The site on this N-acetyltransferase poses a problem of mixed charge. A loop rich in arginine and lysine adjoins strands where acidic, basic and hydrophobic side chains lie close together. A binder has to cover the nonpolar surface while accommodating charges of both signs.

Target sequence: MSTMIRNEPGQNRYTIALDDQVAGFADYRLEGSRIVFTRTEVDPRRRKAGLAGALVEYALDDVRTSSALTVVPQCTFVAHFIDAHPDYQELVDRG

Starting antibody Fv: VH: EVQLEESGGGLVTPGGSLRLSCAASGYSISDSFMSWVRQTPEKRLEWVAFITFDGRSTSYPDTVKGRFTISRDDAKNTLYLQMSSLQSEDTAMYYCTRWGEKGYEYWGRGTTLTVSS VL: QAVVTQESALTTSPGETVTLTCRSSTGALTEADFFNWVQEKPDHLFTGLIGAENNRAAGVPVRFSGSLIGGKAALTITGAQTEDEAIYFCALEIDIAVVFGGGTKLTVL

In silico complex, binder last:
């Protein structure tokens, strides 16, 4: 089983795929210098595989390294992820 | 306000077929994982069908596999359950549900299927 | 197939804290297991309460919380209200399947 996570800027979402089938996404909206994460959905049949955590971790790392955007965690999963992984708080605090 | 409204239930003899519909309003089912869940006369809840947000994957418990088919029409904001080879054990109230990180978040009011000779 | 077991009935009073439990025949639940809580009120009114990672569904009062206690899934109602009188089902996700418990009838007197 292969896992692929990527940003799909044409659809304003990060996706996670298993064996080339999309199994989840993290939606965002760009507002100036802000990236607002609005919704995280993953295949509930695969919850024990940790897809939502892997997807959000990748997305936040991508925002950190590939942009100067400030993260707005409107999605409760992303907000809780940042609370559980405080190193990502710097992305919310970007100015 | 989100509403899910099931329809198409009725009385069917064993071996018969029926299609249930679930019309959603106040919410687009596009990009949602959807399920059908039934409550038997004994008040047990049983999951019976699941479909992915893009419609490319479905799953069923062994009790209905090969007899039930879930489908979606996102343009009509409607979920379907095609049932065939119906048995008395399929008698239940059938609910359409949205499935996501918050579980079975939205439920319809149900539609009743009775399979009886 | 896994069997999910809940108390058949519990009684509480307004203002009291009550905890409903849910266990699996496959063994003790851990943080890696996912379970859901659903409320049924009279005339087949189903409402989702708690989802994965104990996420409370929209509009669900904060008095409802999910947790893991002693290898069982738990739904705690802190300060029960008379409108909380209902049947509560838990659901356990096992691989690609979902197994519901038999439901707990909560009476609030």
């Amino acid at each position: 089983m292969s896992t692929m996570i990527r940003n799909e800027p044409g659809q304003n979402r990060y996706t996670i795929a298993l064996d080339d089938q999309v199994a989840g996404f993290a939606d965002y909206r760009l507002e100036g210098s802000r990236i607002v994460f609005t919704r995280t959905e993953v295949d509930p049949r695969r919850r024990k595989a940790g897809l939502a955590g892997a997807l959000v971790e990748y997305a936040l790392d991508d925002v950190r390294t590939s942009s100067a955007l400030t993260v707005v965690p409107q999605c409760t999963f992303v907000a809780h992820f940042i609370d559980a992984h405080p190193d990502y708080q710097e992305l919310v605090d970007r100015g | 306000e989100v509403q899910l409204e099931e329809s198409g239930g009725g009385l069917v003899t064993p071996g018969g077929s029926l299609r249930l519909s679930c019309a959603a309003s106040g919410y687009s089912i596009s990009d949602s994982f959807m399920s059908w869940v039934r409550q038997t006369p004994e008040k047990r809840l049983e999951w019976v069908a699941f479909i992915t947000f893009d419609g490319r994957s479905t799953s069923y418990p062994d009790t209905v596999k090969g007899r039930f088919t879930i489908s979606r029409d996102d343009a009509k904001n409607t979920l379907y359950l095609q049932m065939s080879s119906l048995q008395s054990e399929d008698t239940a109230m059938y609910y359409c549900t949205r499935w996501g990180e918050k579980g079975y978040e939205y439920w319809g009011r149900g539609t009743t299927l009775t399979v009886s000779s | 197939q896994a069997v999910v077991t809940q108390e058949s009935a519990l009684t509480t009073s307004p203002g009291e804290t009550v905890t409903l439990t849910c266990r699996s025949s496959t063994g003790a639940l851990t943080e890696a297991d996912f379970f859901n809580w659903v409320q049924e009120k009279p005339d087949h009114l189903f409402t989702g309460l708690i989802g994965a990672e104990n996420n409370r569904a929209a509009g669900v009062p904060v008095r409802f919380s999910g947790s893991l206690i002693g290898g069982k899934a738990a739904l705690t109602i802190t300060g029960a209200q008379t409108e909380d009188e209902a049947i509560y089902f838990c659901a356990l996700e096992i691989d690609i399947a979902v197994v519901f418990g038999g439901g707990t009838k909560l009476t609030v007197l």

Every structure and binding effect described here is a computational prediction, not a measurement. Binder residues are marked HC (heavy chain) or LC (light chain) and numbered sequentially along each chain; unmarked residues belong to the target. Each variant is made from the parent, the best design so far.

## Variant 1

The changes are HC D31Y/LC E53L. In CDR-H1, HC D31 forms a salt bridge with target R13 and lies against F25, while LC E53 only grazes F77. Together, the changes are predicted to impair binding. The variant has no reliable pose. Tyrosine cannot replace the charge pairing with R13, a plausible cost, although the leucine may also contribute.

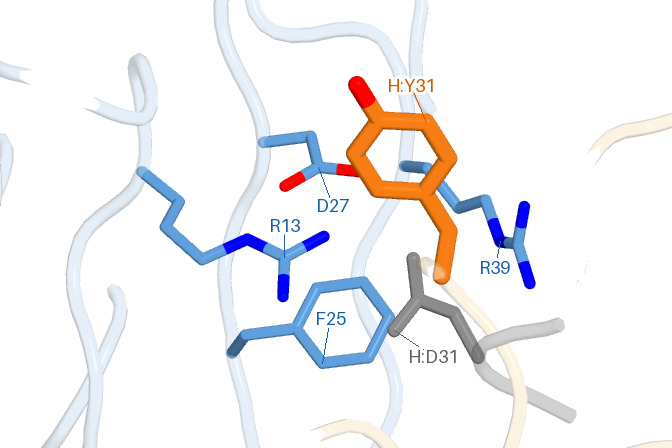
HC D31Y beside target R13, F25, D27 and R39, with the old side chain gray, the new one orange and the target's residues blue. Throughout, dashed lines are the polar contacts of just the one model drawn; the description keeps to bonds found in a majority of the models.

## Variant 2

In HC F33L/HC K102N/LC E93Y/LC I96Y, the replaced HC F33 covers target E41 through P44, LC E93 pairs with R47, and LC I96 rests on R45. HC K102 has no steady contact. This form is predicted to perform worse than the parent. Its placement is uncertain, perhaps because it gives up a broad aromatic contact and a salt bridge at once.

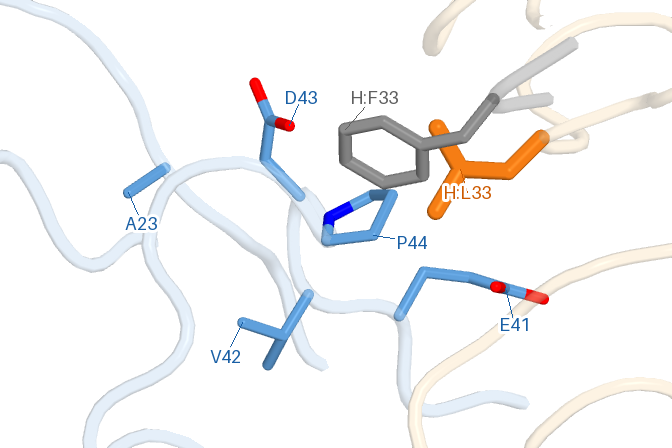
HC F33L with target A23 and E41 through P44.

## Variant 3

HC E101W/LC E93M changes both CDR3 loops. HC E101 lightly brushes target T40, E41 and R47; LC E93 packs against R47 and forms a salt bridge with it. The variant is about the same as the parent in predicted binding.

HC W101 packs on V42 and makes a backbone hydrogen bond to E41. LC M93 lies along P44, R45 and R47, with a backbone hydrogen bond to R47, and LC F34 reaches P44. However, the salt bridge is gone, HC F33 leaves E41, and HC G100 and LC A52 lose R47. Gains and losses seem to cancel, and the parent stays.

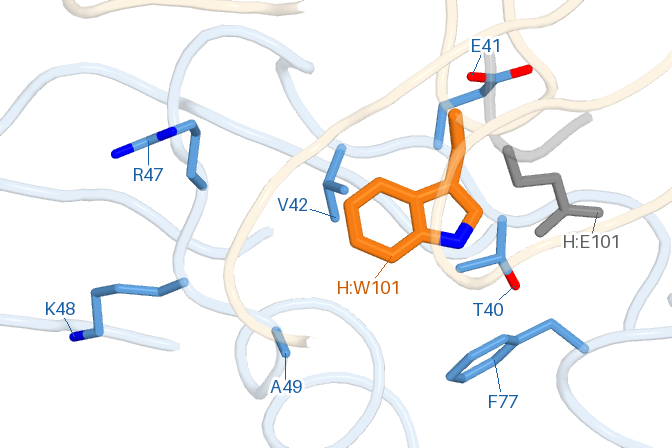
HC E101W among target T40, E41, V42, R47, K48, A49 and F77.

## Variant 4

The changes are HC F50Q/HC W99Q/LC F34Q/LC E53I. HC F50 lies over target D43, P44 and R45, HC W99 meets P44, LC F34 packs on R47 and K48, and LC E53 skims F77. Predicted affinity falls relative to the parent. No dependable complex emerges. Flexible, polar glutamines probably substitute poorly for flat rings against proline and the hydrocarbon stems of basic residues.

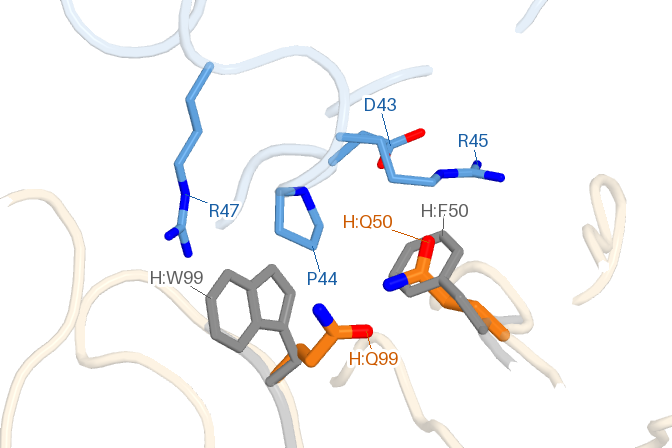
HC F50Q/HC W99Q around target D43, P44, R45 and R47.

## Variant 5

HC D31N/HC F50W/LC F34I/LC I96L alters the partner of target R13 and the residues packing on D43 through R45 (HC F50), R47 and K48 (LC F34), and R45 (LC I96). These changes are expected to weaken binding. The pose is unresolved. Although each swap is fairly conservative, the set removes a charge and reshapes the surface facing the loop, and either could matter.

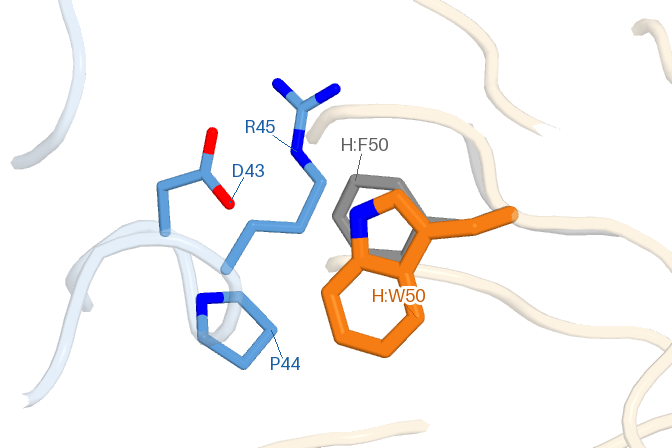
HC F50W laid onto the parent's pose, beside target D43, P44 and R45.

## Variant 6

HC F33L/HC G103T changes the ring spanning target E41 through P44 and a CDR-H3 glycine with no lasting contact. Against the target, this form is computed to do worse than the parent. It does not dock convincingly. Leucine may cover the stretch less well than phenylalanine, but replacing glycine could also restrict the shape of CDR-H3.

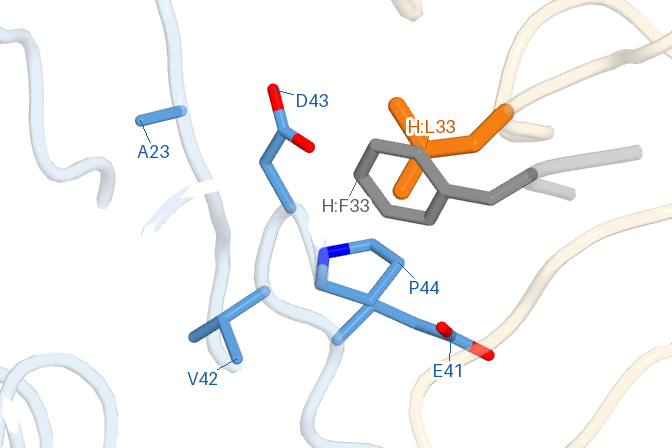
HC F33L against target A23, E41, V42, D43 and P44.

## Variant 7

In HC F50G/HC T58I/HC S59Q/LC F34L, the original phenylalanines pack along target D43 through R45 and on R47 and K48. HC T58 and HC S59 scarcely reach R45. The variant is a weaker predicted binder than the parent. With no trustworthy pose, the cause is uncertain, but glycine in place of a ring would likely leave a cavity beside P44.

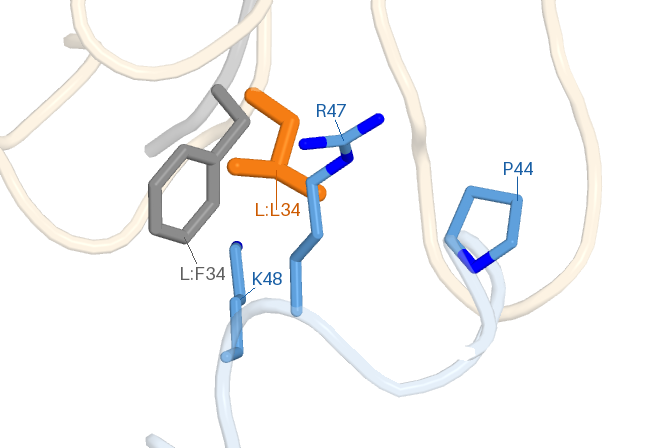
LC F34L laid onto the parent's pose, near target P44, R47 and K48.

## Variant 8

HC D31E/HC F33N/HC F50Y/LC D33Y changes the acids paired with target R13 (HC D31) and K48 (LC D33), along with both phenylalanines on D43 and P44. Modelled affinity drops below the parent's. The binding geometry is undetermined. Glutamate and tyrosine largely preserve the chemistry at HC 31 and HC 50, so the lost HC F33 ring and K48 pairing are the likelier causes.

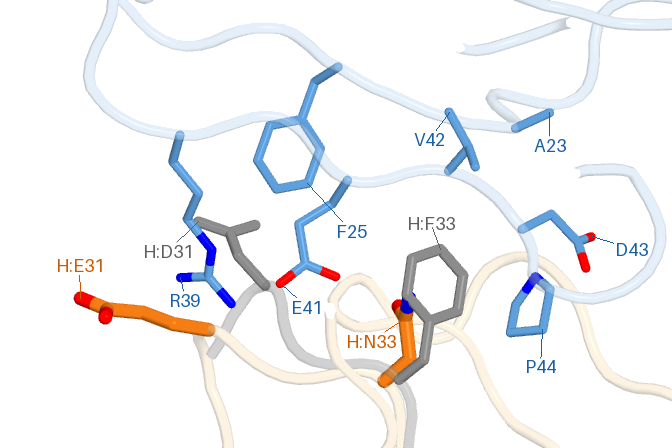
HC F33N/HC D31E with target A23, F25, R39 and E41 through P44.

## Variant 9

The changes are HC S30K/HC E101N. HC S30 makes no steady contact, and HC E101 sits at the fringe of target T40, E41 and R47. Introducing the pair improves predicted binding, and this variant becomes the parent.

HC N101 hydrogen bonds to the backbone of T40, while HC K30 finds no stable partner. A compact, neutral amide plausibly suits this spot, since it can bond to the strand without bringing a negative charge near E41. The contacts point to asparagine, though neither change is tested alone.

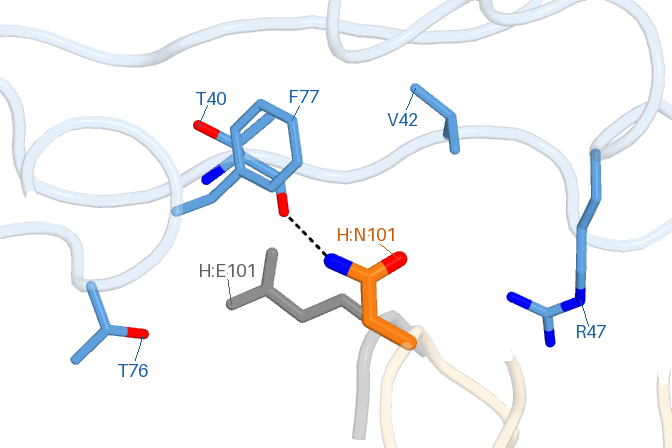
HC E101N among target T40, V42, R47, T76 and F77.

## Variant 10

HC Y27I/HC T52L/HC F53Y/HC S59A falls mostly in CDR-H2. HC F53 packs on target V22 and F25, HC T52 grazes D43 and R45, HC S59 grazes R45, and HC Y27 has no regular contact. This form is predicted to perform far worse than the parent. No credible pose is found. A hydroxyl may fit badly on the hydrophobic patch, or the other changes may distort the binder's loops.

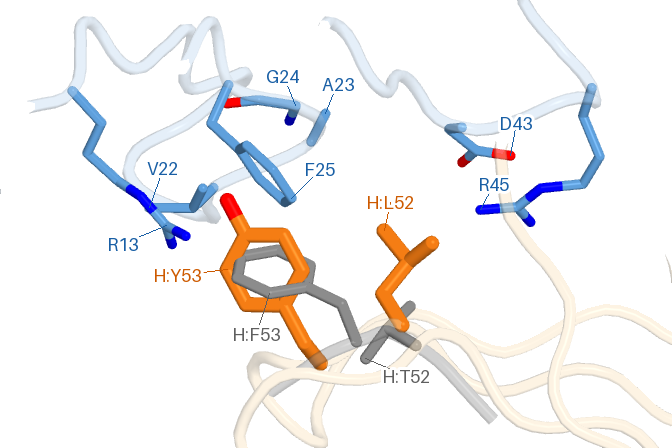
HC F53Y/HC T52L near target R13, V22 through F25, D43 and R45.

## Variant 11

In HC S57K/HC R98H, the serine being replaced hydrogen bonds to target R45. HC R98 forms a salt bridge with E41 but also lies near the like charge of R39. The variant is expected to be a much weaker binder than the parent. Its orientation is unsettled. Lysine would face a positive arginine, and histidine is shorter than arginine and mostly neutral, so repulsion and a lost pairing are both candidates.

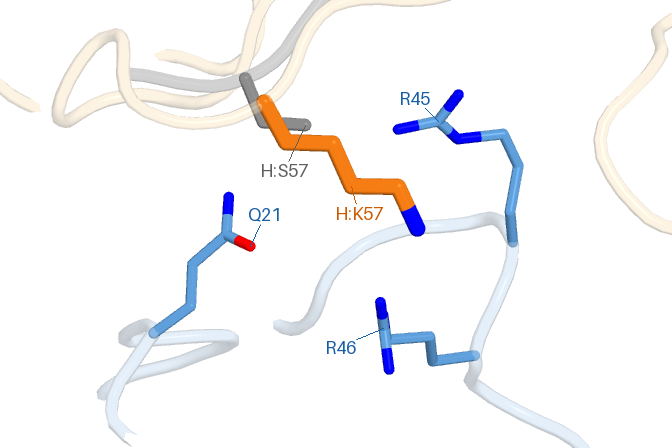
HC S57K beside target Q21, R45 and R46.

## Variant 12

The changes are HC F53M/LC D33T/LC A52M/LC E93K. HC F53 covers target V22 and F25, LC D33 pairs with K48, and LC A52 and LC E93 both contact R47, the latter through a salt bridge. Predicted affinity falls sharply. The model cannot place the variant reliably. Removing acids and adding lysine beside a basic loop is probably unfavorable, quite apart from the missing ring.

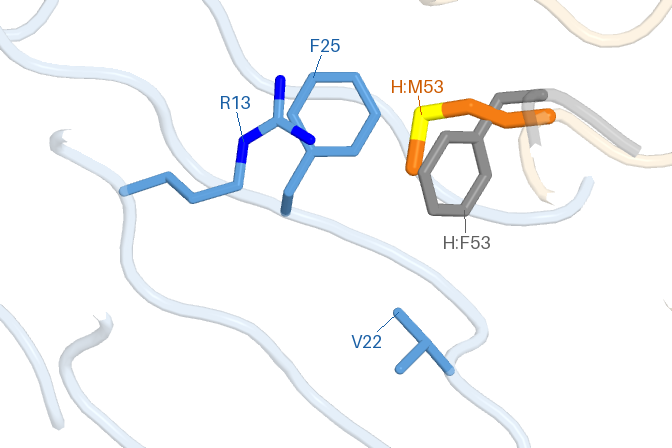
HC F53M laid onto the parent's pose, with target R13, V22 and F25.

## Variant 13

HC D31T/HC F33N/HC F50L/HC S57G replaces, in order, the salt bridge to target R13, the ring over E41 through P44, the ring on P44 and R45, and a hydrogen bond to R45. These changes are computed to impair binding severely. No clear pose remains. Smaller side chains probably leave too little packing and polar bonding, though no single loss can be blamed.

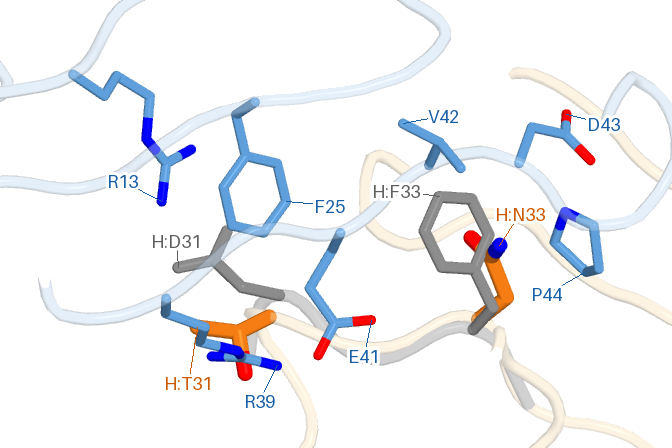
HC F33N/HC D31T laid onto the parent's pose, with target R13, F25, R39 and E41 through P44.

## Variant 14

HC N101E/LC D33R restores the starting glutamate where asparagine bonds to the target T40 backbone, and reverses the charge paired with K48. This form is modelled as performing far worse than the parent. Its pose is unreliable. The starting design docks with HC E101, so suspicion falls on arginine facing K48, although the reversion may add to the cost.

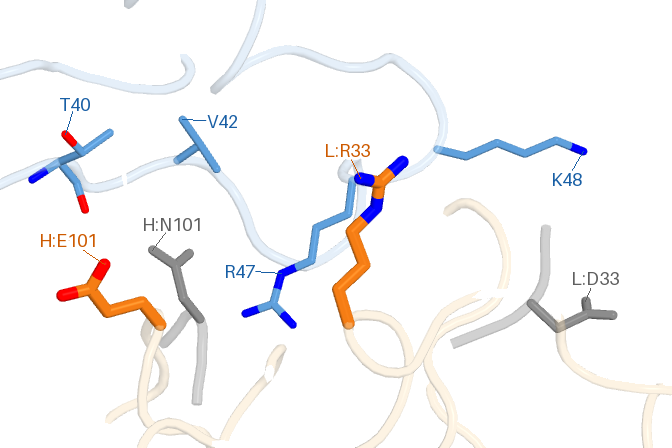
HC N101E/LC D33R with target T40, V42, R47 and K48.

## Variant 15

In HC D31S/HC S57Q/HC S59D/LC F34M, the outgoing HC D31 contacts target R13 and F25, HC S57 bonds to R45, HC S59 brushes R45, and LC F34 packs on R47 and K48. The variant is a far weaker predicted binder than the parent. No well-defined complex forms in the model. An acid near R45 looks reasonable, but any benefit may be outweighed by losing the R13 salt bridge and the light-chain ring.

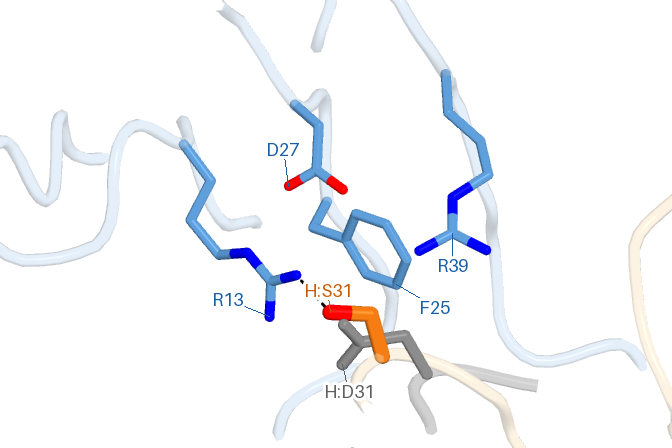
HC D31S near target R13, F25, D27 and R39.

## Variant 16

HC S32N/HC S57D changes a CDR-H1 serine that hardly reaches target R39 and the CDR-H2 serine that hydrogen bonds to R45. Predicted affinity rises, and both changes carry forward.

HC N32 now hydrogen bonds to R39. HC D57 forms a salt bridge with R45 and packs against Q21. Each slightly longer side chain offers oxygen to an arginine, so both may help. Charge matching at HC 57 also fits the poorer variants containing lysine, glycine or glutamine there.

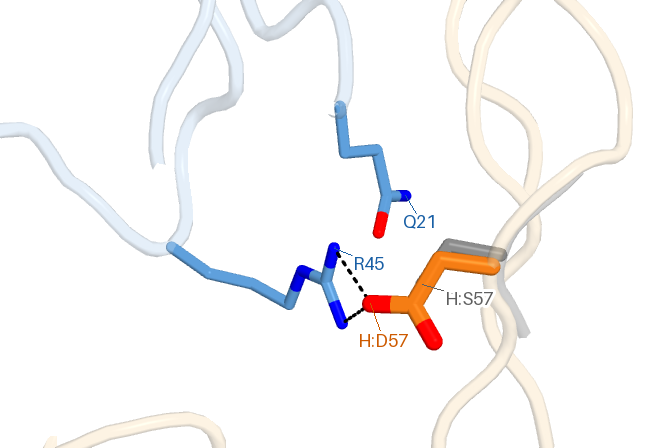
HC S57D with target Q21 and R45.

## Variant 17

The changes are HC N32D/HC E105D/LC E93V/LC I96E. HC N32 hydrogen bonds to target R39, HC E105 has no steady contact, LC E93 pairs with R47, and LC I96 rests on R45. Together they are predicted to improve binding, and all are kept.

HC D32 forms a salt bridge with R39. LC E96 packs along R45 and R46 and pairs with R46, while LC V93 packs on R45. HC D105 still lacks a steady partner. Elsewhere, HC N101 gains a backbone hydrogen bond to E41, LC E53 packs on F77, and LC F34 trades K48 for P44. The new charge pairs and packing plausibly outweigh the lost salt bridges from LC E93 to R47 and HC R98 to E41.

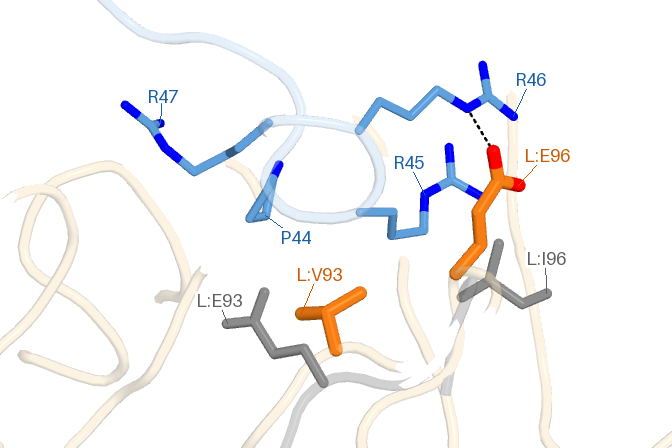
LC I96E/LC E93V along target P44 through R47.

## What the predictions favor

Variant 17 is the best design overall, with a confidently modelled interface and far better predicted binding than the start. It carries HC S30K/HC S32D/HC S57D/HC E101N/HC E105D/LC E93V/LC I96E.

Final sequence: VH: EVQLEESGGGLVTPGGSLRLSCAASGYSIKDDFMSWVRQTPEKRLEWVAFITFDGRDTSYPDTVKGRFTISRDDAKNTLYLQMSSLQSEDTAMYYCTRWGNKGYDYWGRGTTLTVSS VL: QAVVTQESALTTSPGETVTLTCRSSTGALTEADFFNWVQEKPDHLFTGLIGAENNRAAGVPVRFSGSLIGGKAALTITGAQTEDEAIYFCALVIDEAVVFGGGTKLTVL

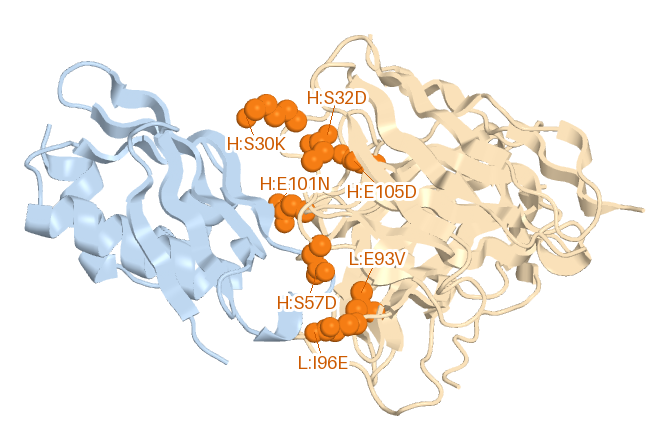
The final complex, target pale blue and binder pale orange, with side chains that differ from the start as orange spheres.

The predictions favor an aromatic center. HC F33, HC F50, HC W99 and LC F34 gather around target P44 and its neighbors, while HC F53 covers V22 and F25. Every variant replacing one of these rings fares worse, although always alongside other changes.

Around that center, they favor acids matched to individual basic residues: HC D31 to R13, HC D32 to R39, HC D57 to R45, LC E96 to R46 and LC D33 to K48. Placement appears to matter more than total charge. Near T40 and E41, neutral HC N101 is favored, bonding to E41 and R47 in the final model. LC 93 can do without its acid, with valine packing on R45 when LC E96 is present.

The changes to avoid are shrinking or stripping the central rings, removing the acids facing R13 and K48, and putting lysine or arginine opposite the loop from R45 to K48.